Engineer: The target is COP9 signalosome complex subunit 7a from Neoptera, possibly just one domain of it, and the binder is a nanobody.

Target sequence: MTNMKDSATTTASSSSNPLEQFVLLAKSAKGAAAMELIRQVLSAPGVHVFGELLDMPNIKELENGPNINYYRTLKLFAYGTYRQYLENKDQLLELSIAEKKKLQHLTIVTLATKLKVRFL

Starting nanobody: QVQLVETGGGLVQPGGSLRLSCTASGFTFSSYITTWYRQAPGKQRELVAVIYSIFGTTNYTDSVRGRFTISRDNTKNMVYLQMNSLKPEDTAVYYCNVLGNESWGQGTQVTVSS

Co-folded model of the target and the binder:
């Protein structure tokens, strides 16, 4: 059942979609905070687009350090597939069951979209 | 399913203090990144403070750093915002939420007026 409170209790100025909240926090999140944001966004219900978060400077900095697996895993959710996860597990975060299902769902949508474009 | 209730607002003079409380039903705060936002009349809702779940790391917007403190009490399942050295610019409705949740409480009004 959809929560009607979203439309009744939300202020007029900005209804937060879930990705906007993650992007806002990522502006000042470094180190452990940035890693925690990535872990939570991968499993967040309703978040299916990751490119804006991936491109933020504080998130990109993970690519240059010992926690590059966080950055790679977010990039995988943004642009990759479940097969790429299976082939590269040693370079990625260990995914929960929920995170794996989400990546499989994203993969199906991505492949269906590409197939549709090909037949146009 | 998730409901958040903010309390502890009121009218206070500049330099005064207030402690806001956030209670929730349907989840435990220890598992979530929890935030305080505020919204002044005619302005957009802005981030005030955040407390992270694993190590309890905190962060603040620059305008409140050193004056406000976010904290969590896991035994009571509550999150707080201690506001010290209040200024008229802090006047707003204050909201708490957990990251990723799209439902908002009614908020609690803080008014700082001489």
């Amino acid at each position: 059942m959809t929560n009607m409170k979203d439309s009744a209790t939300t202020t007029a100025s900005s209804s937060s979609n879930p990705l906007e909240q993650f992007v806002l926090l990522a502006k000042s999140a470094k180190g452990a905070a940035a890693m925690e944001l990535i872990r939570q966004v991968l499993s967040a219900p309703g978040v299916h687009v990751f490119g804006e978060l991936l491109d933020m400077p504080n998130i990109k900095e993970l690519e240059n350090g010992p926690n590059i697996n966080y950055y790679r895993t977010l990039k995988l959710f943004a642009y990759g597939t479940y097969r790429q996860y299976l082939e590269n597990k040693d370079q990625l975060l260990e995914l929960s069951i929920a995170e794996k299902k989400k990546l499989q769902h994203l993969t199906i949508v991505t492949l269906a979209t590409k197939l549709k474009v090909r037949f146009l | 399913q998730v409901q958040l209730v903010e309390t502890g607002g009121g009218l206070v003079q500049p330099g005064g203090s207030l402690r806001l409380s956030c209670t929730a039903s349907g989840f435990t705060f220890s598992s979530y990144i929890t935030t305080w936002y505020r919204q002044a009349p005619g302005k957009q809702r802005e981030l005030v403070a955040v407390i992270y779940s694993i190590f309890g790391t905190t962060n603040y917007t620059d305008s409140v750093r050193g004056r406000f403190t976010i904290s969590r009490d896991n035994t009571k399942n509550m999150v707080y915002l201690q506001m010290n050295s209040l200024k008229p610019e802090d006047t707003a409705v204050y909201y708490c939420n957990v990251l990723g949740n799209e439902s908002w409480g009614q908020g609690t009004q803080v008014t700082v007026s001489s």

Where is the site?

Analyst: Mainly on target helices, where hydrophobic Phe22, Leu24, Leu25 and Leu37 lie among polar Gln21, Ser28, Glu36 and Gln40. The nanobody meets them with all three CDR loops and some framework. Numbering is sequential along each chain, with no antibody scheme. All structures and binding outcomes here are computed predictions rather than measurements.

Engineer: Does T34V, in CDR1, reduce the binder's affinity for the target?

Analyst: No, predicted affinity increases, and this becomes the current lead. Neither threonine nor valine keeps a steady contact with the target. The pose shifts, and binder Ser53 loses its hydrogen bond to target Gln40, so the contacts don't explain the gain.

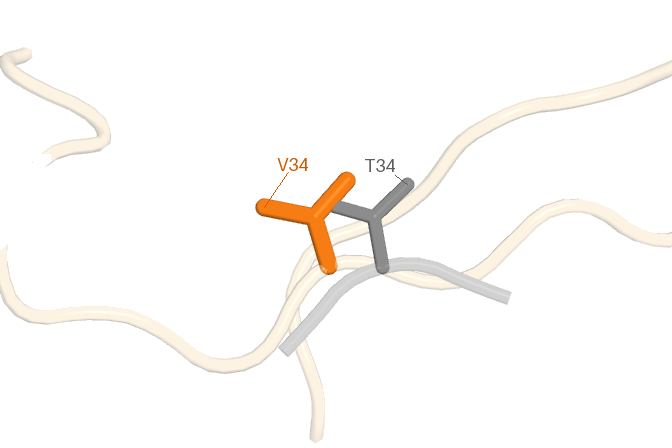
T34V, with the old side chain gray and the new one orange; target residues, blue in these close-ups, are too distant to appear. The close-ups each come from a single predicted structure, whose polar contacts are dashed; only those that persist from model to model count as bonds in the text.

Engineer: Tighter or looser binding after Y52Q, in CDR2?

Analyst: Neither, really, in the prediction, so the lead keeps Tyr52. Its ring rests against target Ala33, Glu36 and Leu37. Glutamine instead meets target Leu25 and hydrogen-bonds to Gln40 and the Ala33 backbone. As the pose moves, binder Thr35 gains a hydrogen bond while Ser31 and Ser53 lose backbone ones. The gains and losses plausibly cancel.

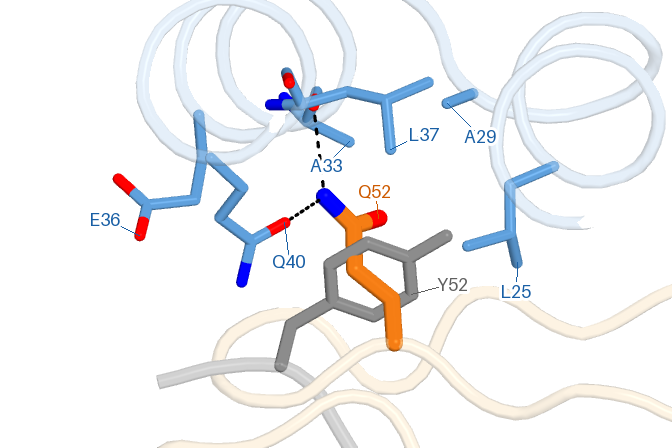
Y52Q among target Leu25, Ala33, Glu36, Leu37 and Gln40.

Engineer: Does V50L/N59S bring about stronger binding than the current lead's?

Analyst: No, predicted binding weakens greatly, and both CDR2 changes are dropped. In the lead, Val50 sits against target Leu25 and Asn59 hydrogen-bonds to target Ser28. The variant has no reliable pose. Leucine may crowd the interface, or serine may fall short of its partner, but this step can't separate them.

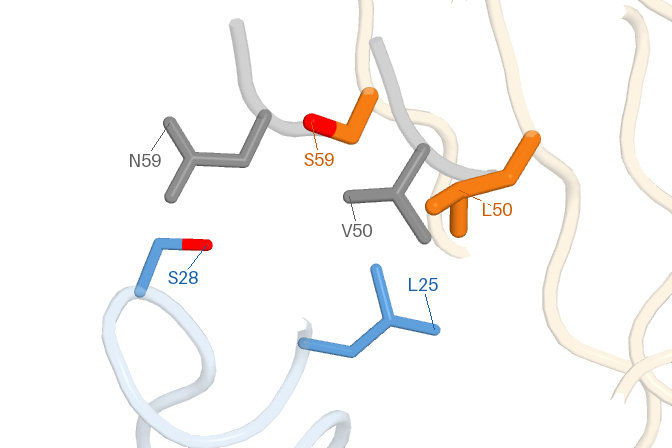
V50L/N59S beside target Leu25 and Ser28.

Engineer: Does I33L, in CDR1, reduce affinity?

Analyst: Yes, modelled affinity falls sharply, so Ile33 stays. It lies against target Glu36 and Gln40, whereas the leucine variant can't be placed with confidence. The two side chains are the same size but branch differently, which suggests that exact shape matters here.

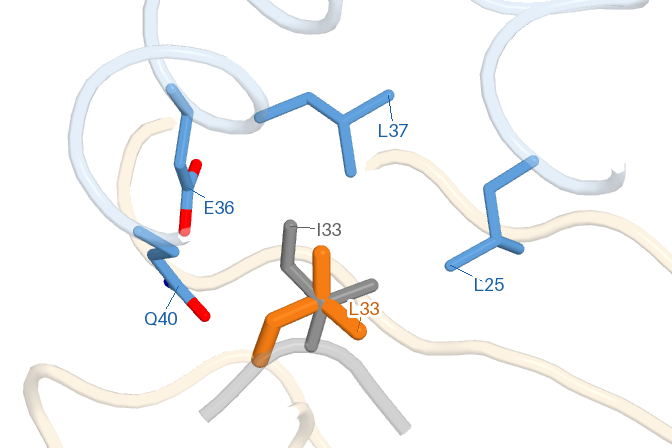
I33L with target Leu25, Glu36, Leu37 and Gln40.

Engineer: Tighter or looser after L99F/E102Y, in CDR3?

Analyst: Predicted binding is about level, and neither change is kept. Binder Leu99 touches target Gln21, Phe22 and Leu25, and phenylalanine adds Leu37 and Gln40. Binder Glu102 touches target Pro18, and tyrosine adds Ser16, Asn17 and Gln21. The pose also shifts, bringing framework Tyr37 onto target Leu24. The rings cover more surface with no evident benefit.

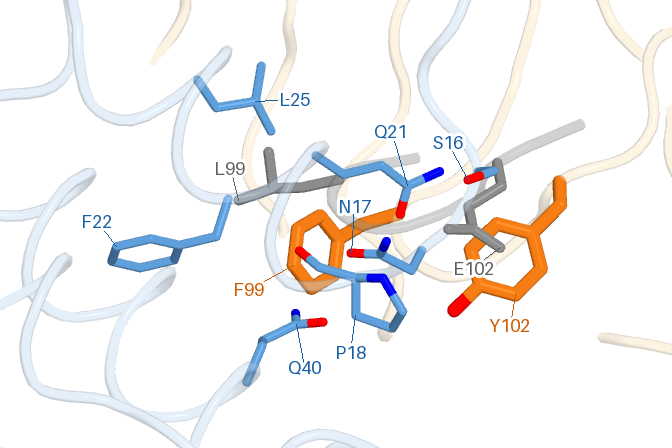
L99F/E102Y with target Ser16, Asn17, Pro18, Gln21, Phe22, Leu25 and Gln40.

Engineer: Does S31K, in CDR1, strengthen binding?

Analyst: No, computed binding roughly matches the lead's, which keeps Ser31. Despite a shift in pose, either residue hydrogen-bonds to target Gln40 through its backbone. That bond needs no particular side chain, which may be why lysine adds nothing.

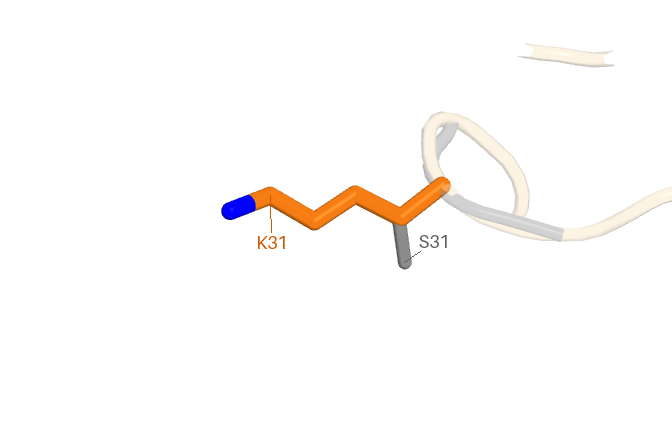
S31K, with no target residue near enough to be drawn.

Engineer: Does N59R lower affinity?

Analyst: Yes, affinity is predicted to decrease, and the change is dropped. Binder Asn59 hydrogen-bonds to target Ser28, and arginine bonds to that residue's backbone. A long, flexible, charged side chain may pay more to hold a bond there than a compact amide does.

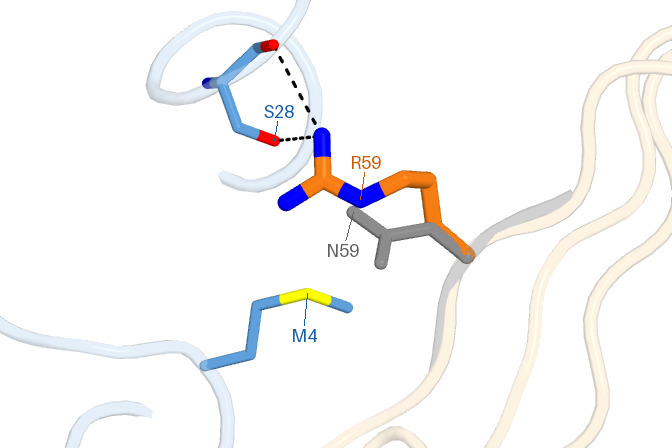
N59R near target Met4 and Ser28, with the old binder laid onto the new pose.

Engineer: Tighter or looser after Y32S/I33E, in CDR1?

Analyst: Far looser, by prediction, so the lead stands. Its Tyr32 only grazes target Gln40, while its Ile33 presses against target Glu36 and Gln40. No dependable pose emerges for the variant. Putting a carboxylate beside Glu36 could cause repulsion, though losing the tyrosine may also contribute.

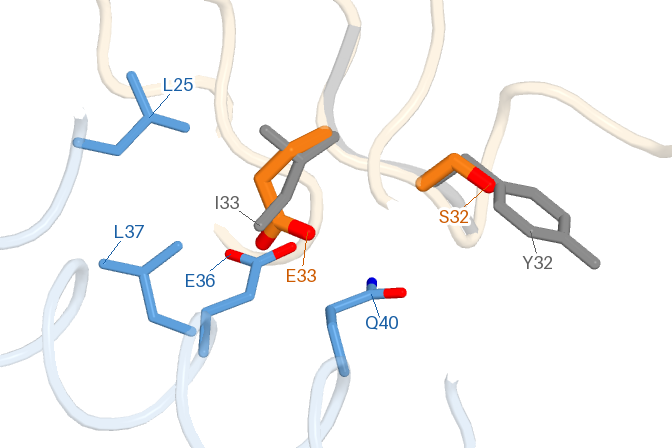
Y32S/I33E laid onto the earlier design's pose, with target Leu25, Glu36, Leu37 and Gln40.

Engineer: Does L99P/E102S bring stronger binding than the current lead's?

Analyst: Yes, much stronger predicted binding, and both changes carry forward. Binder Pro99 keeps leucine's contacts with target Phe22 and Leu25 but leaves Gln21. Binder Ser102 just brushes target Ser15, where glutamate lay against Pro18. In the shifted pose, binder Ile33 gains a backbone hydrogen bond to target Gln40, binder Tyr37 meets target Leu24, and binder Tyr52 leaves target Leu37.

Proline restricts the backbone and serine removes bulk and charge, so CDR3 may let the whole nanobody seat better. Neither change can be credited alone.

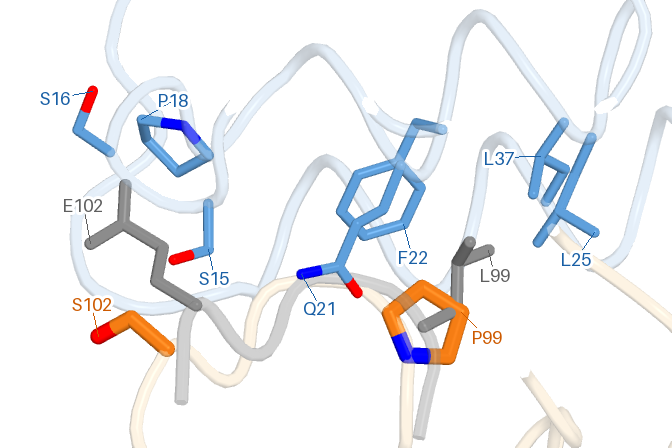
L99P/E102S with target Ser15, Pro18, Gln21, Phe22 and Leu25.

Engineer: Does I33M reduce affinity?

Analyst: Yes, predicted affinity drops steeply, and Ile33 is retained. Methionine keeps isoleucine's contacts with target Glu36, Leu37 and Gln40, including the backbone bond, and also reaches Phe22 and Leu25. The pose moves, and binder Asn97 gains a hydrogen bond to target Gln21. These contacts don't account for the loss. Taken with I33L, it suggests a need for isoleucine's rigid, beta-branched shape.

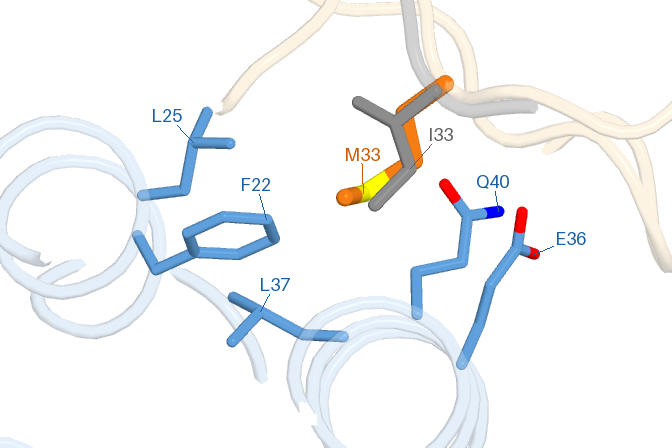
I33M among target Phe22, Leu25, Glu36, Leu37 and Gln40.

Engineer: Tighter or looser after F29L/I54V?

Analyst: Tighter, as modelled, and the pair joins the lead. Binder position 29, in CDR1, has no lasting target contact before or after. In CDR2, Val54 lies against target Glu36 and bonds to it through the backbone, just as isoleucine does. Both changes trim hydrophobic side chains and might help the loops settle, but the contacts show no cause.

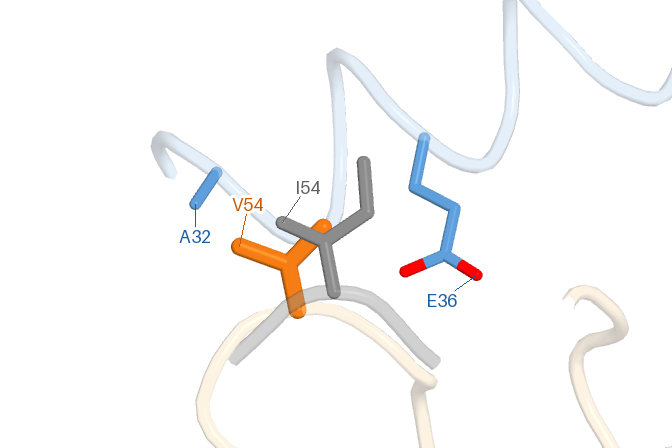
I54V beside target Ala32 and Glu36.

Engineer: Does Y32W/V54I give stronger binding?

Analyst: No, computed binding weakens, so both are discarded. Binder Tyr32 skims target Gln40, and tryptophan skims Gln40 and Ser43, gaining little for its bulk. Binder position 54 holds target Glu36 the same way as before. A preference for valine there would fit this step and the previous one, but neither isolates it.

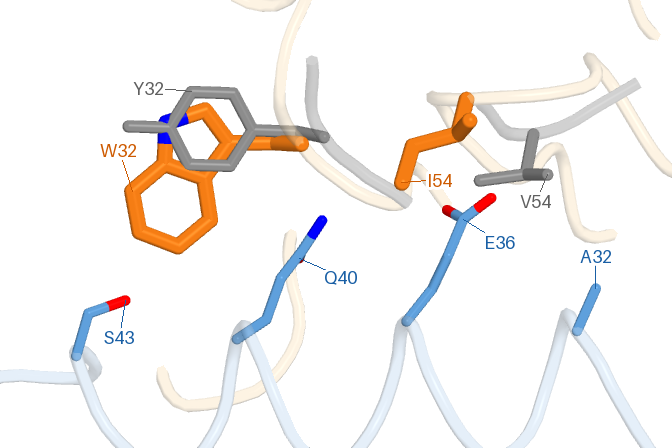
Y32W/V54I with target Ala32, Glu36, Gln40 and Ser43.

Engineer: Does N59Y/N101T cost affinity?

Analyst: No, predicted affinity seems steady, and the lead is unchanged. Binder Tyr59 leans on target Ser28 in place of asparagine's hydrogen bond. In CDR3, Asn101 has a backbone bond to target Gln21, which threonine hardly reaches. Either those bonds contribute little, or the ring's packing makes up for them.

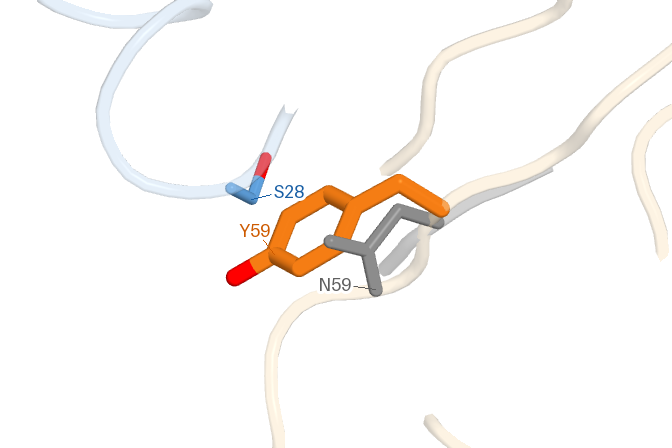
N59Y beside target Ser28.

Engineer: Tighter or looser after Y32N?

Analyst: Neither, according to the prediction, so Tyr32 stays. Both side chains make only glancing contact with target Gln40, and the ring appears dispensable. That points toward I33E as the likelier problem in Y32S/I33E, although serine itself isn't tested alone.

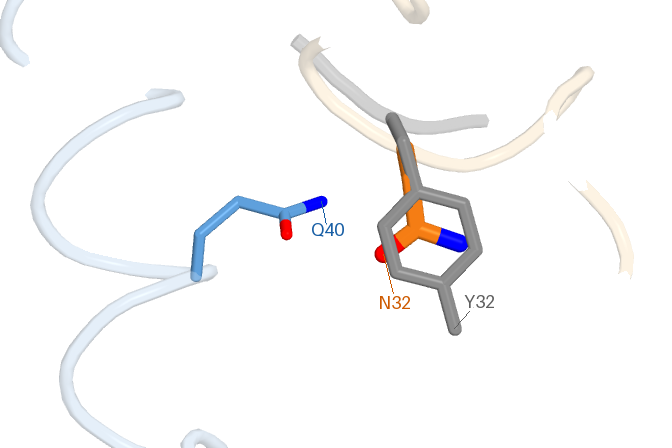
Y32N beside target Gln40.

Engineer: Does P99F make binding stronger than the current lead's?

Analyst: No, it is predicted to be far weaker, and Pro99 remains. Proline touches target Phe22 and Leu25, while phenylalanine also spreads over Pro18, Gln21, Leu37 and Gln40. The pose shifts: binder Tyr52 regains target Leu37 and binder Asn59 bonds to the target Ser28 backbone, but binder Ile33 loses its backbone bond to target Gln40.

This step isolates position 99. Phenylalanine, alongside E102Y, fares about as well as leucine earlier on, so losing proline's constraint may matter more than adding the ring.

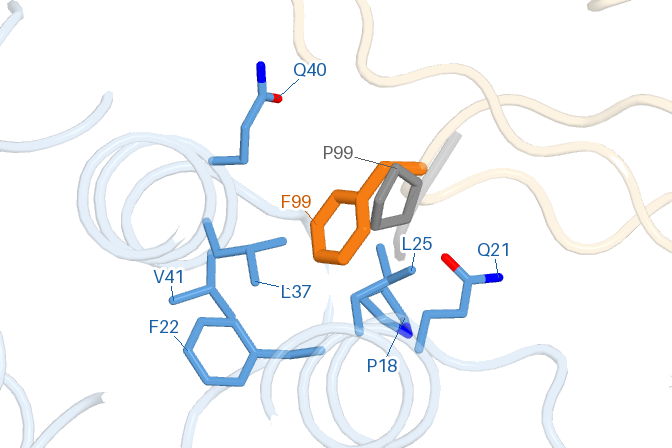
P99F with target Pro18, Gln21, Phe22, Leu25, Leu37 and Gln40.

Engineer: Does F55R/T57E, in CDR2, reduce affinity?

Analyst: No, predicted affinity rises, and both changes enter the lead. Neither old residue has a steady target contact. Now binder Arg55 rests on target Ala32, and binder Glu57 lightly touches target Ala33. Arginine's long aliphatic stem can cover an alanine while its charge stays in water, which may help, but the two changes' shares are unknown.

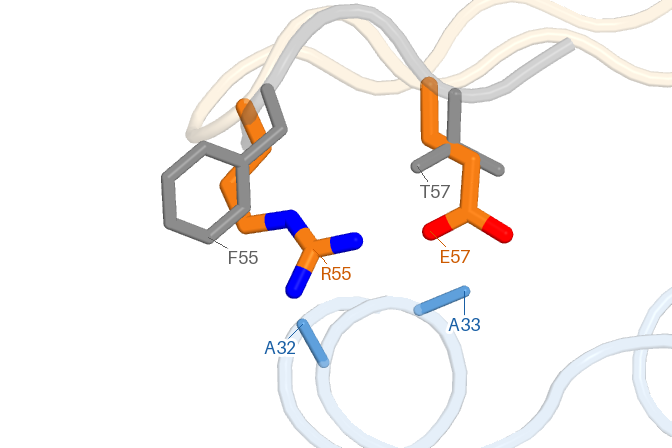
F55R/T57E beside target Ala32 and Ala33.

Engineer: Which design comes out best overall?

Analyst: The one carrying F29L/T34V/I54V/F55R/T57E/L99P/E102S. Its predicted binding is far better than the starting nanobody's, and its interface is modelled with confidence.

Final sequence: QVQLVETGGGLVQPGGSLRLSCTASGFTLSSYIVTWYRQAPGKQRELVAVIYSVRGETNYTDSVRGRFTISRDNTKNMVYLQMNSLKPEDTAVYYCNVPGNSSWGQGTQVTVSS

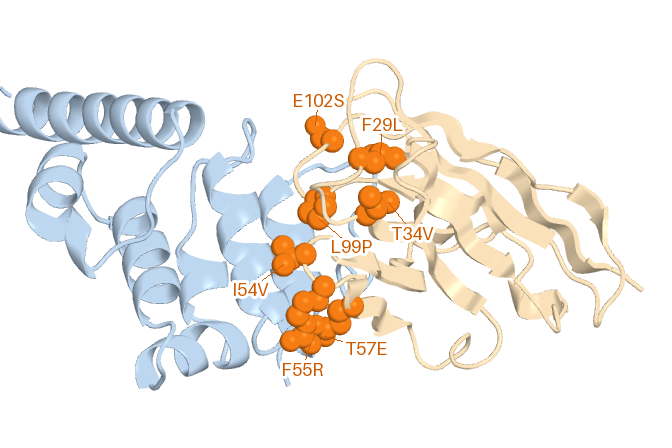
The whole final complex, with the target pale blue, the binder pale orange and the side chains that differ from the start as orange spheres.

Engineer: So what does this target want from a binder?

Analyst: The predictions favor compact packing around target Leu25, supplied by binder Thr35, Leu47, Val50 and Pro99, with binder Tyr37 on target Leu24. The clearest preferences are proline at 99, against target Phe22 and Leu25, and isoleucine at 33, against target Glu36, Leu37 and Gln40.

Around that core, the favored design makes hydrogen bonds largely through its backbone: Ser31 and Ile33 to target Gln40, Ser53 and Val54 to target Glu36, and Gly100 and Asn101 to target Gln21. Binder Tyr52 and Arg55 cover target Ala33 and Ala32, while framework Gln44 and Arg45 bond to target loop residues Thr11 and Thr10. Valine is favored at binder position 34, as are the pairs Leu29 with Val54 and Arg55 with Glu57. Positions 31, 32 and 52 tolerate some polar replacements.

The predictions argue against leucine or methionine at binder position 33, and probably an acid there too. They also disfavor arginine at 59, the V50L/N59S and Y32W/V54I pairs, and trading Pro99 for phenylalanine. At the core, they favor a side chain's shape over its reach.